Design review of an antibody Fv against a DsrE family protein

The target was a DsrE family protein from Candidatus Lambdaproteobacteria. The site comprised a helix near its N-terminus, the loop that followed and the neighbouring strands.

Target sequence: MKLGILVVNGDQKNHLEGLARAALERGWSVKVFLNDDGVRLLEDPLLPELAQAGAGISFCETSARSLKIALEKVPRSLKRGTQLQHAMLHQFSDQIVVL

Starting Fv: VH: QVQLVQSGAEVKKPGSSVKVSCKASGYTYPFAFIHWVRQAPGQGLEWIGYIFLVLGITEYNQKFKDKATITADESTNTAYMELSSLRSEDTAVYYCAREERFRAYWGQGTLVTVSS VL: DIQMTQSPSTLSASVGDRVTITCSASSSVKRLHWYQQKPGKAPKLLIYTISNLQSGVPARFSGSGSGTEFTLTISSLQPDDFATYYCHQSQKVPDTFGQGTKVEVK

Computed backbone of the complex, before any changes:
């Protein structure tokens, strides 16, 4: 199973963690794309932890700049992206969940 | 900690169907898988499929793809497995198992006997 | 499908013996688990992900291995340990079990 998780709401940390960890523990391939308000999670240590656990994590750079996220402080394990990475999430995934 | 209680034993005729239930009680972690596993008399364990409860995603052993249907009702914390077109070789104990955070909780098993 | 083959199929042992059960997979797996089952009872998870002891399981149980070869060890067999043991892979759908190893009184 290839699971894509699109995060557009920065308040969905607990749902993101539970979903991603359960999927990874089952051996699913997991990709996460942070967009809009979801990029607030870039400052949360959960994201590099999920990347360490095997999730492919990227975020919308435009959204992060609009919310004034300090991009120099974002771990390198979290990849900068655009609408292309959002579209590639759909190509990757057997199932997509929007948070 | 979670307890799983399955529906009672069933005796069925060939060609009929059966629906086995698996009700969870106690605190349940929402990001859980419910598996169905069967064991024919004197035999080993055979995996049928699962449902990932929060997303409703199912996967099946291809052997059971046209025989088993796995569903869940989150309002009652109950999972179901329906077996169709029953044959005598489907006689087995059917277990549900809840997988969450590297823990496995098993129901008591449901004996389904298929005989003429 | 990933086939799981256990050895031996039956093992006669005495209390205090070191018991070793092997499981061979037809392809590489990282998600391998061990279950204990007693007659008329549901299986009980002992070891998850090769070597992690499940909560409440006695420390005499251990798991090891990698790739395609895995081992369950009981360091000193106790009366409660006479049962059938199964390996289980959850690496690739369908999940598969070994055929079982019955550990019985010598």
């Amino acid at each position: 199973m290839k699971l894509g998780i699109l995060v557009v709401n920065g308040d969905q940390k607990n749902h993101l963690e539970g979903l991603a960890r359960a999927a990874l523990e089952r051996g699913w391939s997991v990709k996460v794309f942070l967009n809009d308000d979801g990029v607030r999670l870039l400052e949360d240590p959960l994201l590099p932890e999920l990347a360490q656990a095997g999730a492919g994590i990227s975020f919308c750079e435009t959204s992060a700049r609009s919310l004034k996220i300090a991009l120099e402080k974002v771990p390198r394990s979290l990849k900068r992206g655009t609408q292309l990475q959002h579209a590639m999430l759909h190509q990757f995934s057997d199932q997509i969940v929007v948070l | 900690q979670v307890q799983l209680v399955q529906s009672g034993a069933e005796v069925k005729k060939p060609g009929s169907s059966v629906k086995v239930s698996c009700k969870a009680s106690g605190y349940t972690y929402p990001f859980a898988f419910i598996h169905w596993v069967r064991q024919a008399p004197g035999q080993g364990l055979e995996w049928i499929g699962y449902i990932f409860l929060v997303l409703g995603i199912t996967e099946y052993n291809q052997k059971f793809k046209d025989k088993a249907t796995i569903t869940a009702d989150e309002s009652t914390n109950t999972a179901y497995m329906e077996l169709s077109s029953l044959r005598s070789e489907d006689t087995a104990v059917y277990y549900c198992a809840r997988e969450e955070r590297f823990r496995a909780y098993w129901g008591q098993g449901t004996l389904v006997t298929v005989s003429s | 499908d990933i086939q799981m083959t256990q050895s031996p199929s039956t093992l006669s042992a005495s209390v205090g013996d070191r018991v070793t059960i092997t499981c061979s997979a037809s392809s590489s797996v990282k998600r391998l688990h061990w279950y204990q089952q007693k007659p008329g009872k549901a299986p009980k998870l002992l070891i998850y992900t090769i070597s992690n002891l499940q909560s409440g399981v006695p420390a005499r149980f251990s798991g090891s291995g990698s790739g395609t070869e895995f081992t369950l060890t009981i360091s000193s067999l106790q009366p409660d340990d006479f049962a059938t043991y199964y390996c289980h892979q959850s690496q690739k759908v369908p999940d598969t079990f070994g055929q079982g190893t019955k550990v019985e009184v010598k």

All structures and effects on binding described here came from computation rather than experiment. Residues are numbered sequentially along each chain, not by an antibody scheme. Binder residues are marked heavy or light, and all others belong to the target.

The first mutant, heavy F31V, changed a CDR-H1 phenylalanine that lay against H15, G18 and L19 on the target helix. It was a far poorer predicted binder than the starting design. Valine no longer reached H15, and heavy F33 and heavy Y50 lost W28, suggesting that the shorter side chain let the Fv shift.

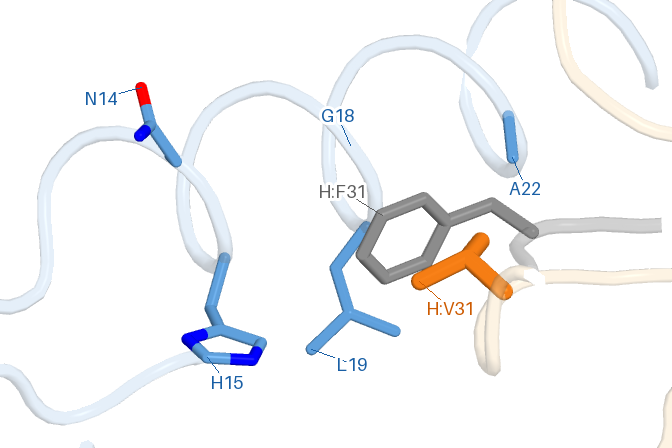
Heavy F31V near target H15, G18 and L19, with the old side chain gray, the new one orange and target residues blue. Dashes in these pictures mark polar contacts in a single prediction; some don't hold up in repeat predictions, and the text doesn't count them.

Light D95A removed a CDR-L3 aspartate that formed a salt bridge with R26. It scored far below the start. Alanine made no lasting contact, and the lost charge pair probably outweighed a new hydrogen bond from heavy E59 to W28.

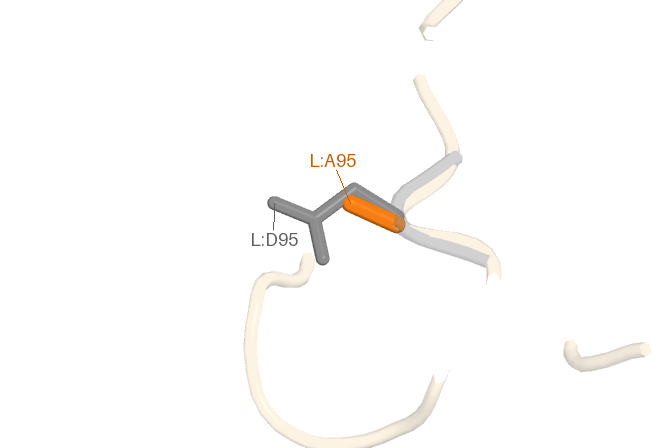
Light D95A, with the old binder laid onto the new pose.

Heavy F31S/F52Y changed the ring on H15, G18 and L19 together with a CDR-H2 ring resting on L19, A22 and W28. The pair was predicted to be strongly deleterious. The Fv could not be placed reliably, so no contacts were available to explain the loss.

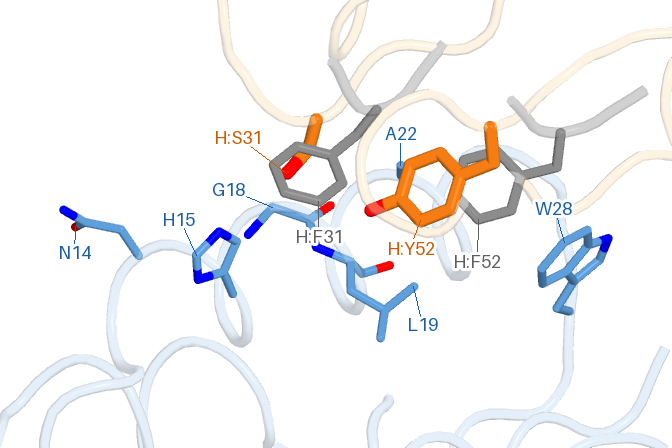
Heavy F31S/F52Y near target H15, G18, L19, A22 and W28.

Heavy F52L/light R31Q replaced that same CDR-H2 ring and a CDR-L1 arginine, which hydrogen-bonded to the backbone of L24 and E25 and lay along R26 and G27. This mutant was predicted to bind far worse. Leucine kept only W28, and glutamine merely grazed E25. Either loss could have been responsible.

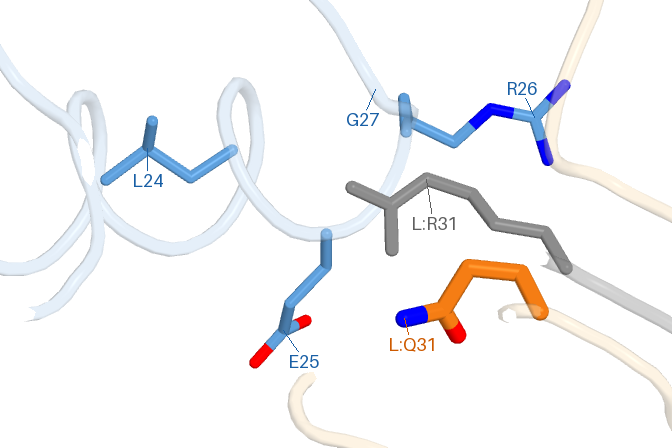
Light R31Q near target L24, E25, R26 and G27.

Heavy F31I put isoleucine in place of the ring on H15, G18 and L19. It scored far below the start. As with valine, H15 was released and heavy F33 and heavy Y50 came off W28. Hydrophobicity alone seemed insufficient without the reach of a ring.

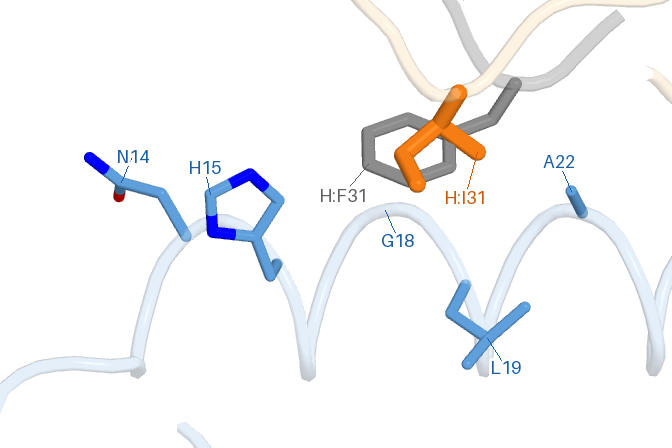
Heavy F31I near target H15, G18 and L19.

Heavy F102E exchanged a CDR-H3 phenylalanine touching E25 for an acid. The edit was predicted to be neutral and was not kept. Glutamate still touched E25 despite their like charges, which suggested that this contact mattered little.

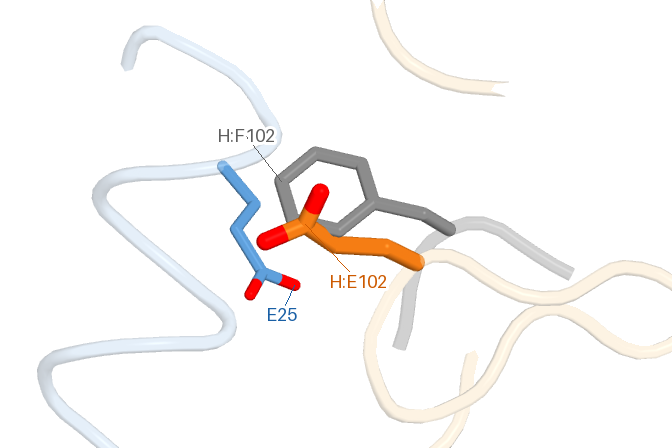
Heavy F102E beside target E25.

Heavy F31Y added a hydroxyl to the ring on H15, G18 and L19. This mutant was a better predicted binder and became the current lead. Tyrosine preserved the packing and added a hydrogen bond to H15, the likely source of the gain.

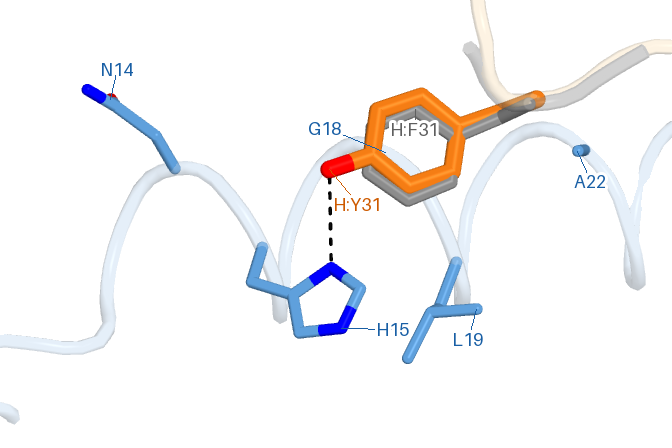
Heavy F31Y near target H15, G18 and L19.

Heavy F33I, made on that lead, replaced a CDR-H1 ring in contact with A22, R26 and W28. It was predicted to bind worse. Isoleucine retained only R26, while heavy L55 lost V97 and heavy E99 lost its salt bridge to R26. A broad ring apparently spanned helix and loop better than a branched side chain.

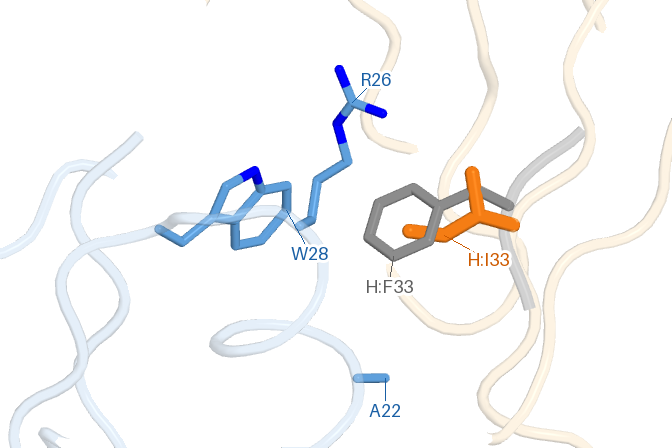
Heavy F33I near target A22, R26 and W28.

Heavy Y50D/light S90L changed a CDR-H2 tyrosine that lay against R26 and hydrogen-bonded to W28, along with a CDR-L3 serine that brushed R26. The mutant scored above the current lead and replaced it, carrying both edits forward. Heavy D50 formed a salt bridge with R26 as heavy E99 gave up its own. Heavy H35 also met R26, and heavy E59 hydrogen-bonded to W28. Light L90 only skimmed R26 and G27. A better-placed acid was a plausible explanation, but neither edit was tried alone.

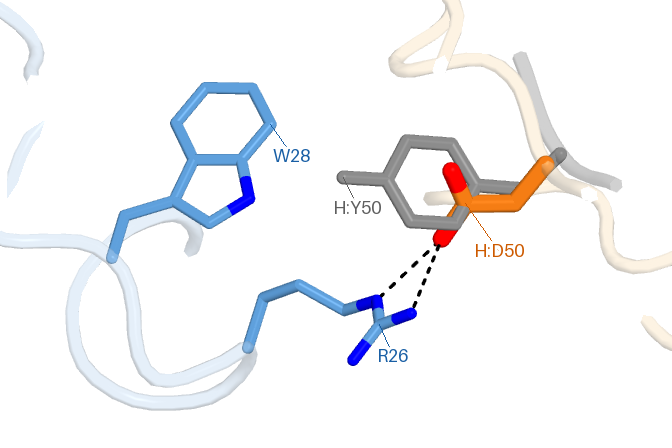
Heavy Y50D near target R26 and W28.

Heavy E59F/light D95W swapped two acids for aromatics. The first, in CDR-H2, touched M1 and hydrogen-bonded to W28, and the second paired with R26. The result was a far poorer predicted binder than the current lead. The rings touched the same partners without the hydrogen bond or salt bridge, suggesting that bulk could not stand in for one or both polar interactions.

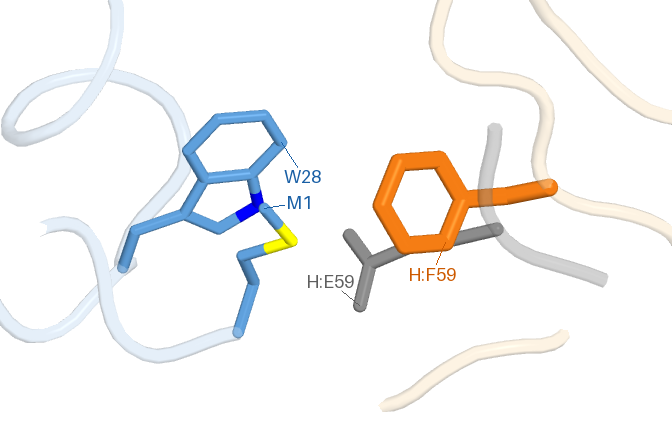
Heavy E59F near target M1 and W28.

Heavy Y31L/light R31V replaced the tyrosine hydrogen-bonded to H15 and the arginine hydrogen-bonded to the L24 backbone. Together they were predicted to be strongly deleterious, and no dependable binding orientation emerged. Neither new side chain could make those bonds, a possible cause that could not be divided between the edits.

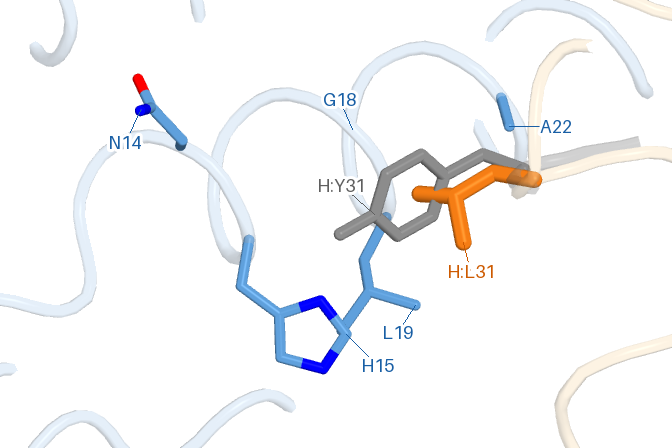
Heavy Y31L laid onto the earlier design's pose, near target H15, G18 and L19.

Heavy F33V/F52V put valines in place of the rings that jointly covered L19, A22, R26 and W28. It scored far below the current lead. Its position on the target was uncertain, perhaps because too little hydrophobic surface remained to seat the Fv.

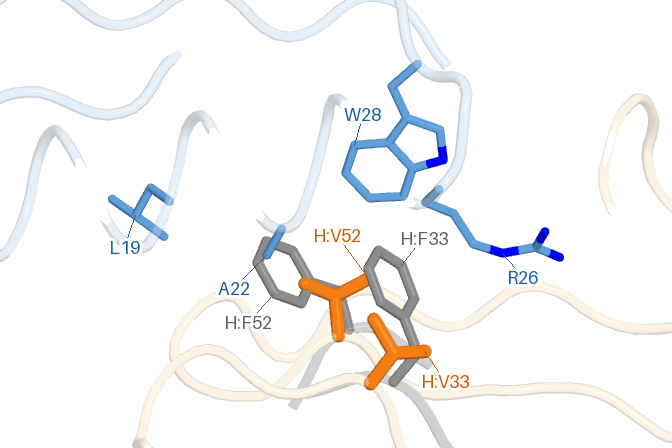
Heavy F33V/F52V near target L19, A22, R26 and W28.

Heavy L55Y enlarged a CDR-H2 leucine that touched L19 and V97. It was predicted to bind about as well as the current lead and was not retained. Tyrosine kept both contacts and hydrogen-bonded to H15. The contacts did not explain why this brought no gain.

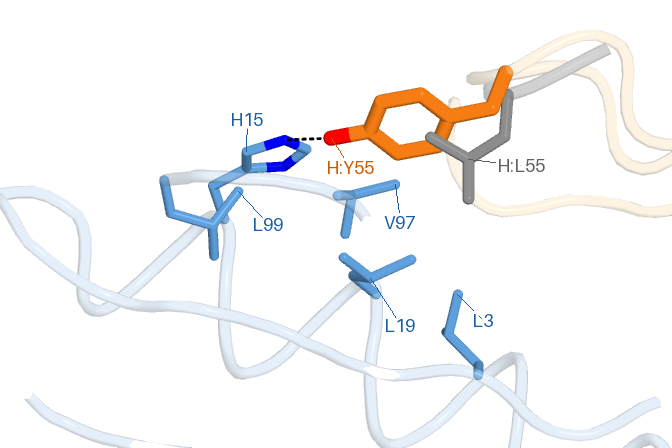
Heavy L55Y near target L3, H15, L19, V97 and L99.

Heavy Y29M/light L90K altered a CDR-H1 tyrosine in marginal contact with G18 and the leucine skimming R26 and G27. This mutant was a poorer predicted binder. Methionine had no stable partner, and lysine brought its positive charge up against R26. Repulsion was a likely factor, although the heavy edit may have contributed.

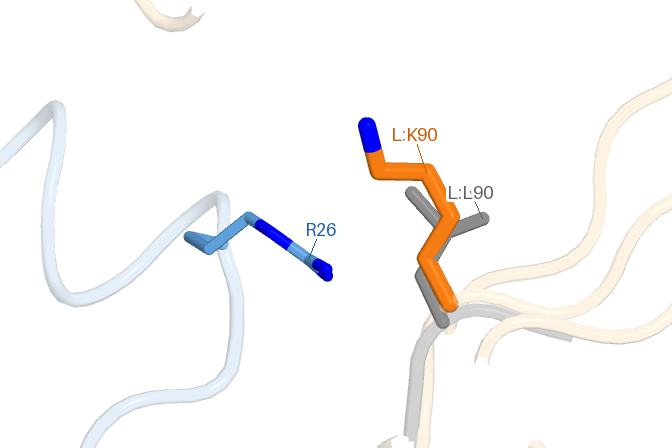
Light L90K beside target R26.

Light L90M changed only that leucine at the fringe of R26 and G27. It scored about level with the current lead, which stayed in place. Methionine made fuller contact with R26, so extra packing here appeared to add little.

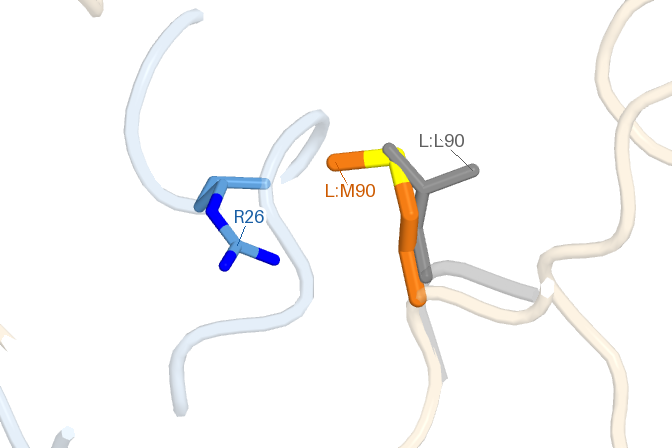
Light L90M beside target R26.

Heavy F52N substituted a small amide for the ring on L19, A22 and W28. It was predicted to bind far worse. Asparagine held no consistent contact, probably being too short and polar for this hydrophobic patch.

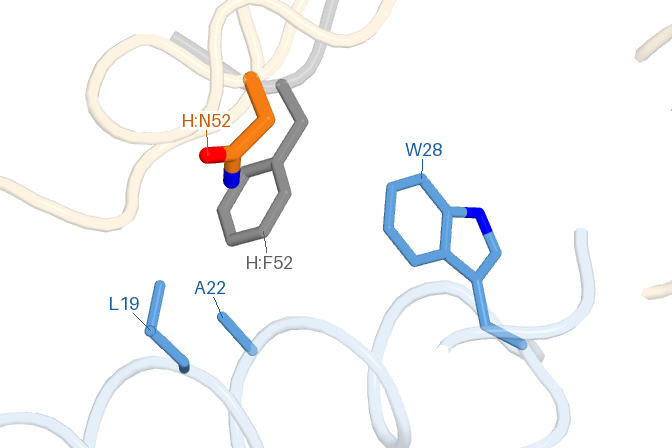
Heavy F52N near target L19, A22 and W28.

The best design carried heavy F31Y/Y50D and light S90L. It was a far better predicted binder than the start, and its interface was modelled with confidence.

Final Fv: VH: QVQLVQSGAEVKKPGSSVKVSCKASGYTYPYAFIHWVRQAPGQGLEWIGDIFLVLGITEYNQKFKDKATITADESTNTAYMELSSLRSEDTAVYYCAREERFRAYWGQGTLVTVSS VL: DIQMTQSPSTLSASVGDRVTITCSASSSVKRLHWYQQKPGKAPKLLIYTISNLQSGVPARFSGSGSGTEFTLTISSLQPDDFATYYCHQLQKVPDTFGQGTKVEVK

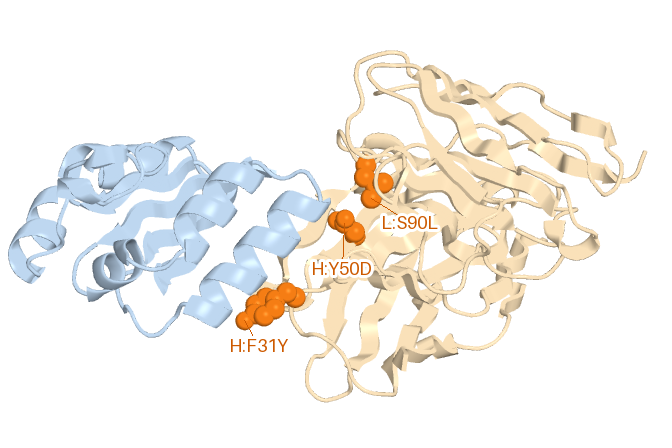
The final complex, with the target pale blue, the binder pale orange and side chains that differ from the start as orange spheres.

Overall, the predictions favored aromatic rings over the target's hydrophobic face and acids around R26. Heavy 31 did best as tyrosine, covering G18 and L19 while hydrogen-bonding to H15. Phenylalanines at heavy 33 and heavy 52 covered the patch formed by L19, A22 and W28. Aspartates at light 95 and heavy 50 paired with R26, though the latter was introduced only alongside light S90L. Light R31 and heavy E59 supplied hydrogen bonds to the L24 backbone and to W28, and seemed worth keeping, on evidence from paired edits alone.

The predictions disfavored aliphatic or small polar replacements for the rings at heavy 31, heavy 33 and heavy 52, loss of the acid at light 95 and, less certainly, a positive charge at light 90 beside R26. Heavy L55Y, heavy F102E and light L90M were tolerated without predicted benefit, marking positions with some room for variation.